The target was the bacterial ribosome hibernation promoting factor: MKIQITGRHLKLTPAIRDYVEAKISKAEKYFDNIVWAQVTLSVEKRAHQAEVILHAGRQTLRALSQAATLYAAIDLASDKVDGQLRKLKEKLKNRHKPGESAPEVAEREMDPRPVRFSVIKQVPMTSMTAEEAAAEMERLGFVFWMYNDSDSGDVQVIYRRQDDSFGLLQPARKGSR

The starting design was a 78-residue, three-helix minibinder: PSEDEILDILYKRIKQLFDEIKKLMAKLEDEKLREQIDDATDEAINMIAQDGSVPTLKAAIMFLEMLIALQKKQIAKQ

Computed backbone of the complex, before any changes:
């Protein structure tokens, strides 16, 4: 599962990230369709807060907890969403009615399932600079663009961030680029 | 197909893509590219959180698929 971790008025150390990852990833024991999680950690006047938002399919589960320590706040918020997931799982089991026999076969097929496309377009991979790619992305109204970078010869992806800046994905050729 | 059924399919696809991105990210030797992909997936989440419509989910899926393609190309070069 993808976990987005945001810190407000605190430094996100690798130890904190690892703890959140381990703690929140346990939620997959209760629900196999957790699409992503959003964890916001904050400190105000020595009160530590943890907000956990789980996206279980289309369902959104939210818990907010406060504690004297950050790890305690994470534990409390995690325990609250775990309880909500167990209740959601039981609710969905009760909705498993006569006529839902097909999901068991579909579940096995979906584990190795390739990408499904409703529309397939082949787009020419033209060589361009990152500046040209940004202009093309904006002209076409896309929020991302994949291109052959004329300077490096590598495939790169440019995208628009929420703050209206650009992000650029540049694979390293030799580690000395 | 109802809009709810379409949304269920799209969210399940997004889960599969996030899981594949995470699996591929563990194989990347390029630490800077790993950080950039992590940032890009965060922006995909932000896009969906602002607008959970079918067109937005489809755009997010296309973006995540492009991230997978980029990872696979880089892994093949390692």
């Amino acid at each position: 599962m993808k976990i987005q971790i945001t810190g407000r008025h605190l430094k996100l150390t690798p130890a904190i990230r690892d703890y959140v990852e381990a703690k929140i990833s346990k939620a997959e024991k209760y629900f196999d369709n957790i699409v992503w999680a959003q964890v916001t950690l904050s400190v105000e006047k020595r009160a530590h807060q943890a907000e956990v938002i789980l996206h279980a399919g289309r369902q959104t589960l939210r818990a907010l907890s406060q504690a004297a320590t950050l790890y305690a706040a994470i534990d409390l918020a995690s325990d609250k969403v775990d309880g909500q997931l167990r209740k959601l799982k039981e609710k969905l089991k009760n909705r498993h009615k006569p006529g839902e026999s097909a999901p068991e076969v579909a579940e096995r097929e979906m584990d190795p399932r390739p990408v499904r496309f409703s529309v397939i377009k082949q787009v020419p991979m033209t060589s361009m600079t990152a500046e040209e790619a940004a202009a093309e992305m904006e002209r076409l109204g896309f929020v991302f663009w994949m291109y052959n970078d004329s300077d490096s010869g590598d495939v790169q992806v440019i995208y628009r961030r929420q703050d209206d800046s650009f992000g650029l994905l540049q694979p390293a050729r030799k580690g000395s680029r | 197909p109802s809009e709810d059924e379409i949304l269920d399919i799209l969210y399940k696809r997004i889960k599969q893509l996030f899981d594949e991105i995470k699996k591929l990210m563990a194989k990347l030797e390029d630490e800077k590219l790993r950080e950039q992909i992590d940032d890009a997936t965060d922006e995909a989440i932000n896009m969906i959180a602002q607008d959970g419509s079918v067109p937005t989910l489809k755009a997010a899926i296309m973006f995540l698929e492009m991230l997978i393609a980029l990872q696979k190309k880089q892994i093949a070069k390692q």

The site was mostly strands and loops. Binder helix 1 lay against target V35, W36 and R58. Helix 2 reached from target K2 and Q4 to target Y159, R161 and L169, and helix 3 covered a hydrophobic patch around target F144, M146 and V155. All structures and binding changes were computed, and none was checked by experiment. Below, residues belong to the binder unless marked as the target's.

## R13F, K22L, D30W and L70Y

This mutant was expected to reduce affinity relative to the start. L22 gave up a salt bridge to target E21, W30 lost a hydrogen bond to the target A172 backbone, and F13 found no steady partner. Y70 kept target L169 but left target V155 and P171. The binder also shifted, and no single mutation could be blamed.

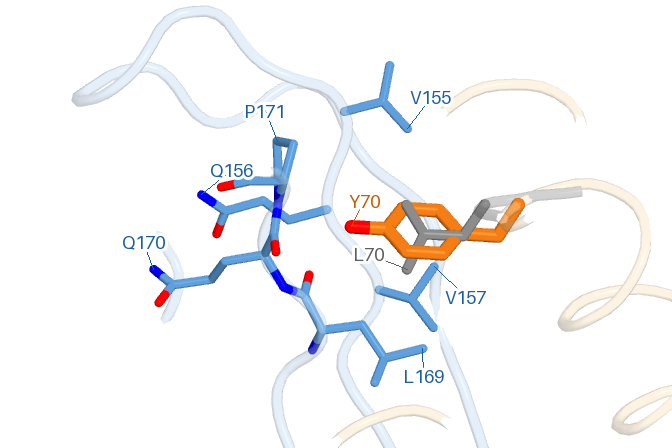
L70Y near target V155, V157, L169 and P171, with the old side chain gray, the new one orange and target residues blue. Each close-up shows one of several predicted models, with close polar atoms joined by dashes; the text goes by what most predictions agree on, which may be fewer bonds.

## A59Q

A59Q was predicted to be advantageous and became the running best. Alanine had only grazed target F144, whereas glutamine reached from helix 3 to rest against target V143. The longer side chain probably made use of surface that a methyl group could not reach.

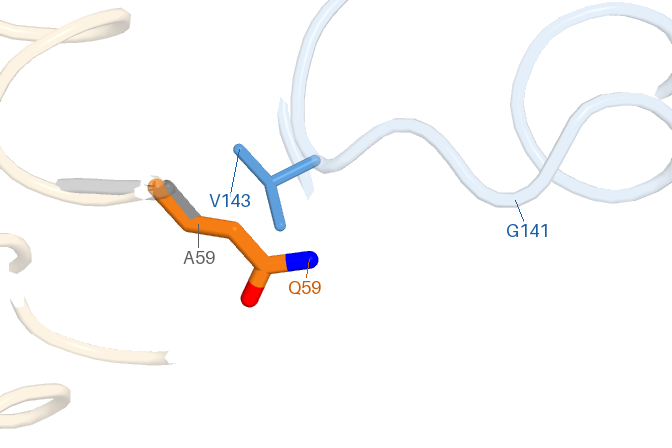
A59Q beside target G141 and V143.

## K15Y

This helix 1 mutation was computed to be strongly unfavorable. Tyrosine kept lysine's contacts with target N33, I34 and V35 and added a hydrogen bond to the target D32 backbone. However, the binder moved, and D19 and K22 lost their bonds to the target M1 backbone. Accommodating the ring may have cost more than it gained locally.

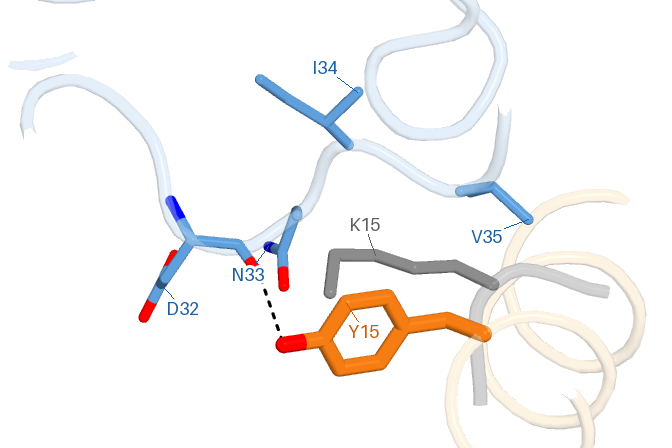
K15Y against target D32, N33, I34 and V35.

## D8A, K12E, E31D and L33F

A large loss of affinity was expected for this mutant. A8 gave up the salt bridge to target R58, and E12 lost contact with target M110. Position 31 remained off the interface, while F33 still met target P171. The missing charge pair was a plausible cause, though it was not tested alone.

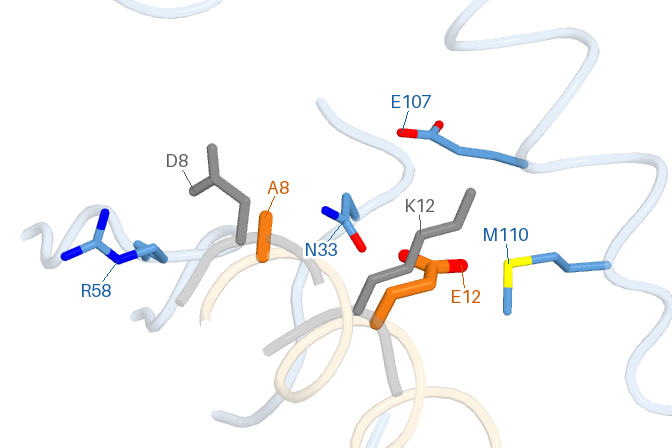
K12E and D8A with target N33, R58, E107 and M110.

## L33H and I45S

The pair was predicted to be severely damaging. I45, in helix 2, had nestled among target K2, Q4, W36 and Q38. Serine hydrogen-bonded to target Q4 and still touched target W36 but lost the others, and H33 left target P171. Both mutations traded hydrophobic packing for polarity, which probably explained the loss.

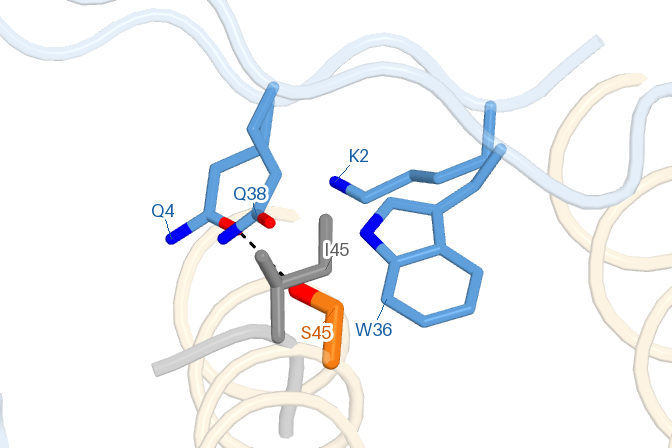
I45S among target K2, Q4, W36 and Q38.

## D8E, I9L, L33Y and D42Q

These mutations were computed to be highly unfavorable. Beforehand, D8 had paired with target R58 and D42 with target K2, while L33 rested on target P171 and I9 skimmed target M110. The mutant could not be placed reliably on the target, so its contacts offered no explanation.

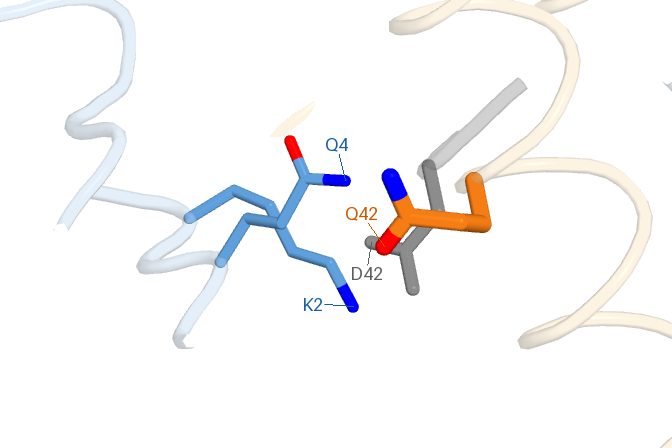
D42Q with target K2 and Q4.

## D4E, K12N, K15H and M66W

Affinity was expected to fall sharply. N12 and H15 both hydrogen-bonded to target N33, but E4 lost the salt bridge to target R58 despite keeping its charge. W66 stayed on target F144 and M146 without methionine's reach to target V157 and L169. A misplaced carboxylate or the bulky indole may have contributed.

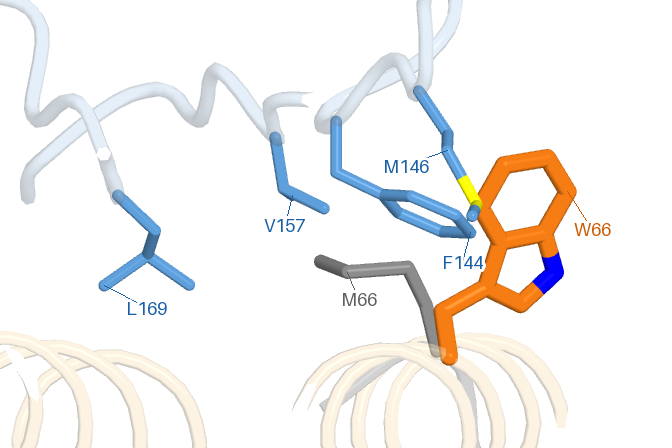
M66W near target F144, M146, V157 and L169.

## E65I and M66A

This helix 3 pair was expected to enhance affinity, and both joined A59Q in the running best. Position 65 had no steady contact before or after, and A66 retained only target F144. Elsewhere, L33 and I37 gained packing against target L169. A smaller residue at 66 may have let the helices settle differently, although its effect was not separated from that of E65I.

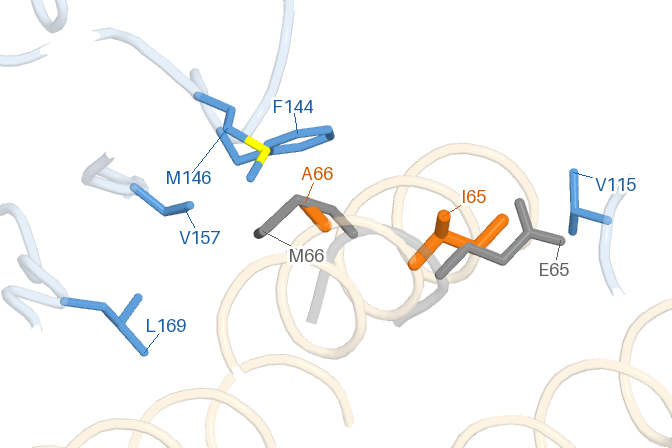
M66A and E65I with target V115, F144, M146, V157 and L169.

## F18L and Q59S

The prediction for this mutant was strongly unfavorable. L18 kept target V35 and W36 but lost the ring's contact with target K2. Q59, which by then hydrogen-bonded to the backbone of target G141 and V143, became a serine that scarcely reached the latter. Both replacements seemed too short for their sites.

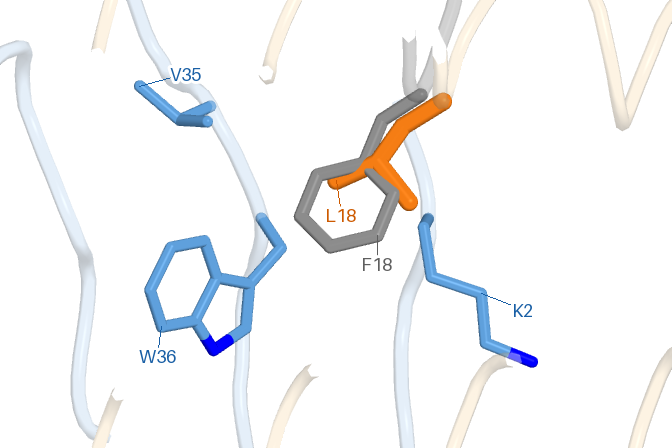
F18L beside target K2, V35 and W36.

## T41E, D42N, I48M and A66S

Together these were computed to be favorable, and all were carried into the running best. E41 replaced threonine's hydrogen bond to target K2 with a salt bridge. N42 gave up its own bridge to that lysine and bonded through its backbone to target Q4. M48 stayed on target W36, and S66 on target F144. Position 41 may have been the better place for the acid, but no mutant isolated that change.

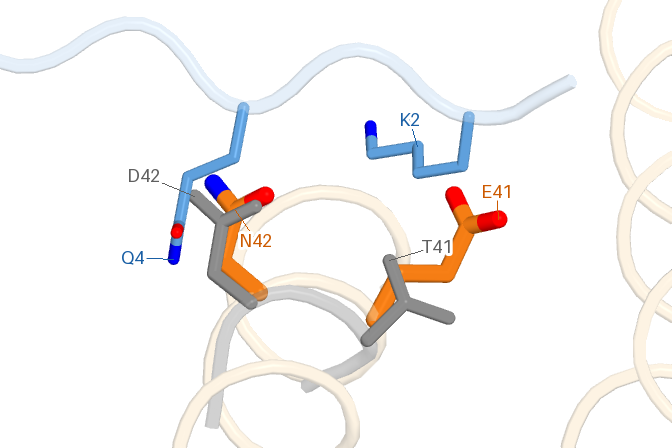
D42N and T41E facing target K2 and Q4.

## D30S and E41V

Removing these acids was predicted to be damaging. In the loop after helix 1, S30 lost the hydrogen bond to the target A172 backbone, and nearby L33 came away from target L169 and P171. V41 still touched target K2 but could not pair with its charge. Either mutation could have been responsible.

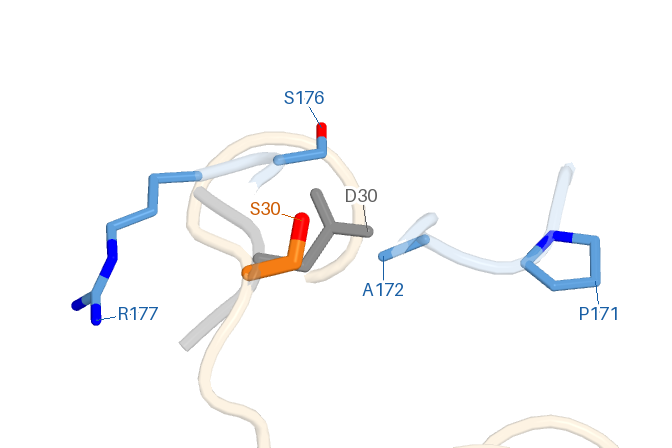
D30S near target P171, A172 and R177.

## L33K

On its own, L33K was expected to reduce affinity. Leucine had lain against target L169 and P171, whereas lysine moved to target A172, with which D30 lost contact. This suggested that the start of helix 2 needed a nonpolar side chain facing the target's leucine and proline.

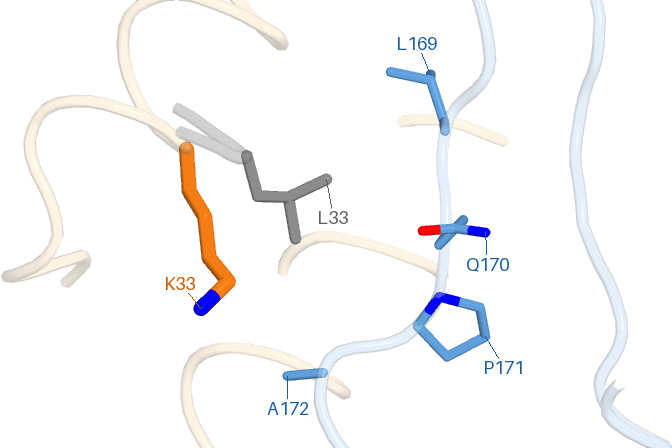
L33K alongside target L169, Q170, P171 and A172.

## K73R

K73R was predicted to be tolerated, with essentially no change, and was not carried forward. Arginine kept the contact with target V155 and added a salt bridge to target D154. The extra pair may have offered little because exposed charges are already well solvated by water.

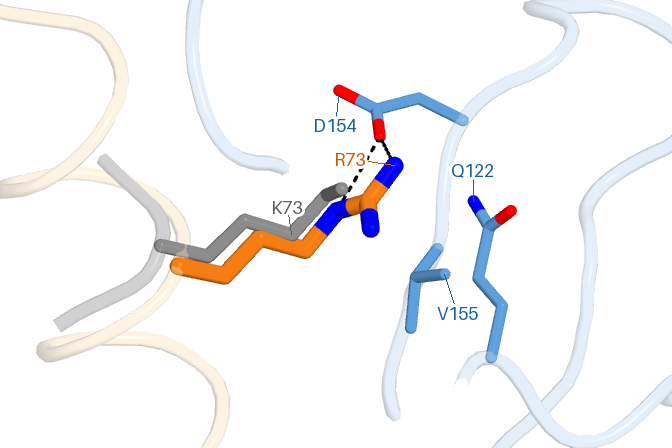
K73R near target Q122, D154 and V155.

## D4N, D8R, I45S and L70Y

This combination was expected to reduce affinity greatly. The salt bridges to target R58 disappeared: N4 made only a hydrogen bond, and R8, now of like charge, left it. S45 again lost target K2 and Q38. Y70 gained hydrogen bonds to the backbone of target L169 and Q170 but left target M146. The lost charge pairing and packing probably outweighed the new bonds.

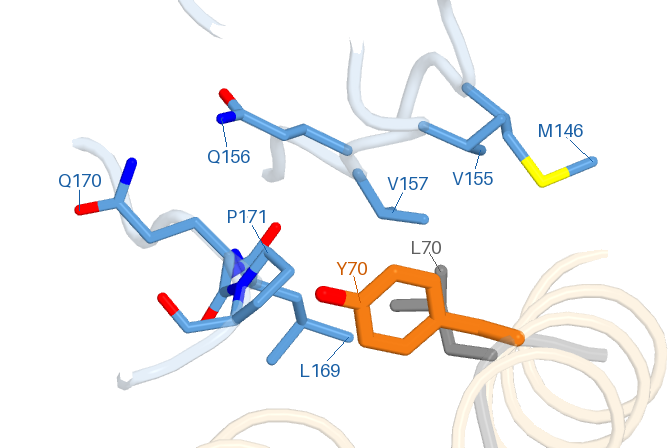
L70Y among target M146, V155, V157, L169 and Q170.

## D39F

Phenylalanine here was computed to be unfavorable. D39 had only brushed target Y159 and R161. The ring lay against target R161, but E43 lost its salbridge to that arginine and Q74 lost its bond to the target A172 backbone. The new packing apparently displaced more useful polar contacts.

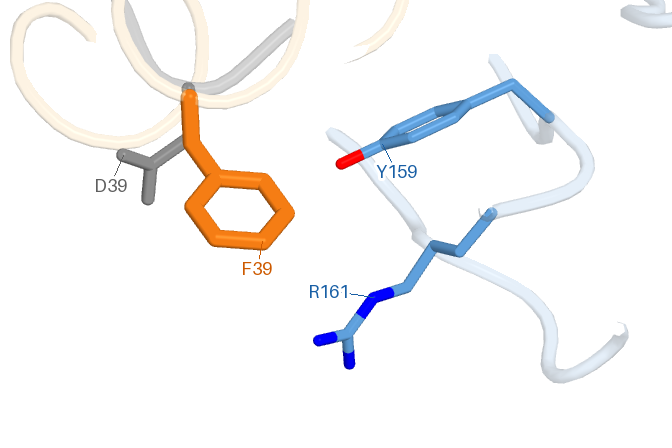
D39F beside target Y159 and R161.

## The overall best

The best design carried T41E, D42N, I48M, A59Q, E65I and M66S: PSEDEILDILYKRIKQLFDEIKKLMAKLEDEKLREQIDDAENEAINMMAQDGSVPTLKQAIMFLISLIALQKKQIAKQ

Its predicted binding was far better than that of the start, and its interface was modelled with confidence.

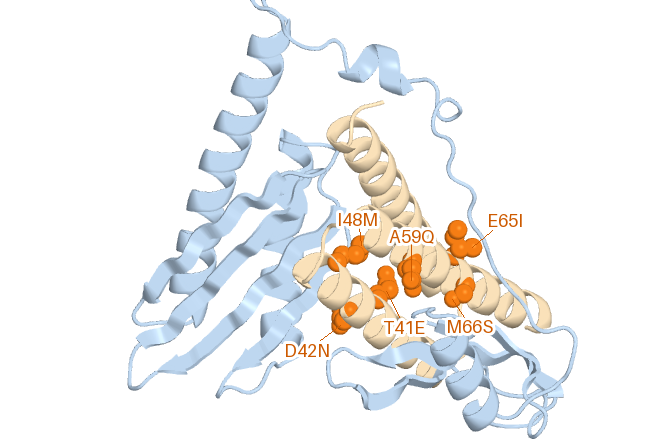
The final complex, with the target pale blue, the binder pale orange and side chains that differ from the start as orange spheres.

## What the predictions favored

On helix 1, the predictions favored aspartates at 4 and 8 against target R58, aromatic Y11 and F18 over target V35 and W36, and a flexible lysine at 15. In the following loop, D30 held the target A172 backbone. Helix 2 did best with aliphatic L33 on target L169 and P171, branched I45 beside target W36, and acids at 38, 41 and 43 facing target K2 and R161. On helix 3, the favored pattern was a glutamine at 59 long enough to reach the target backbone, a small residue at 66, and leucine at 70 in the hydrophobic patch. Of these preferences, only those at 15, 33 and 59 rested on single mutations; the rest came from grouped changes or modelled contacts.

The predictions argued against removing the acids near target R58, making 33 or 45 polar, and placing aromatic rings at 15 or 39 or, less certainly, at 66 or 70. A new local contact often brought no predicted gain, particularly when established contacts were lost elsewhere.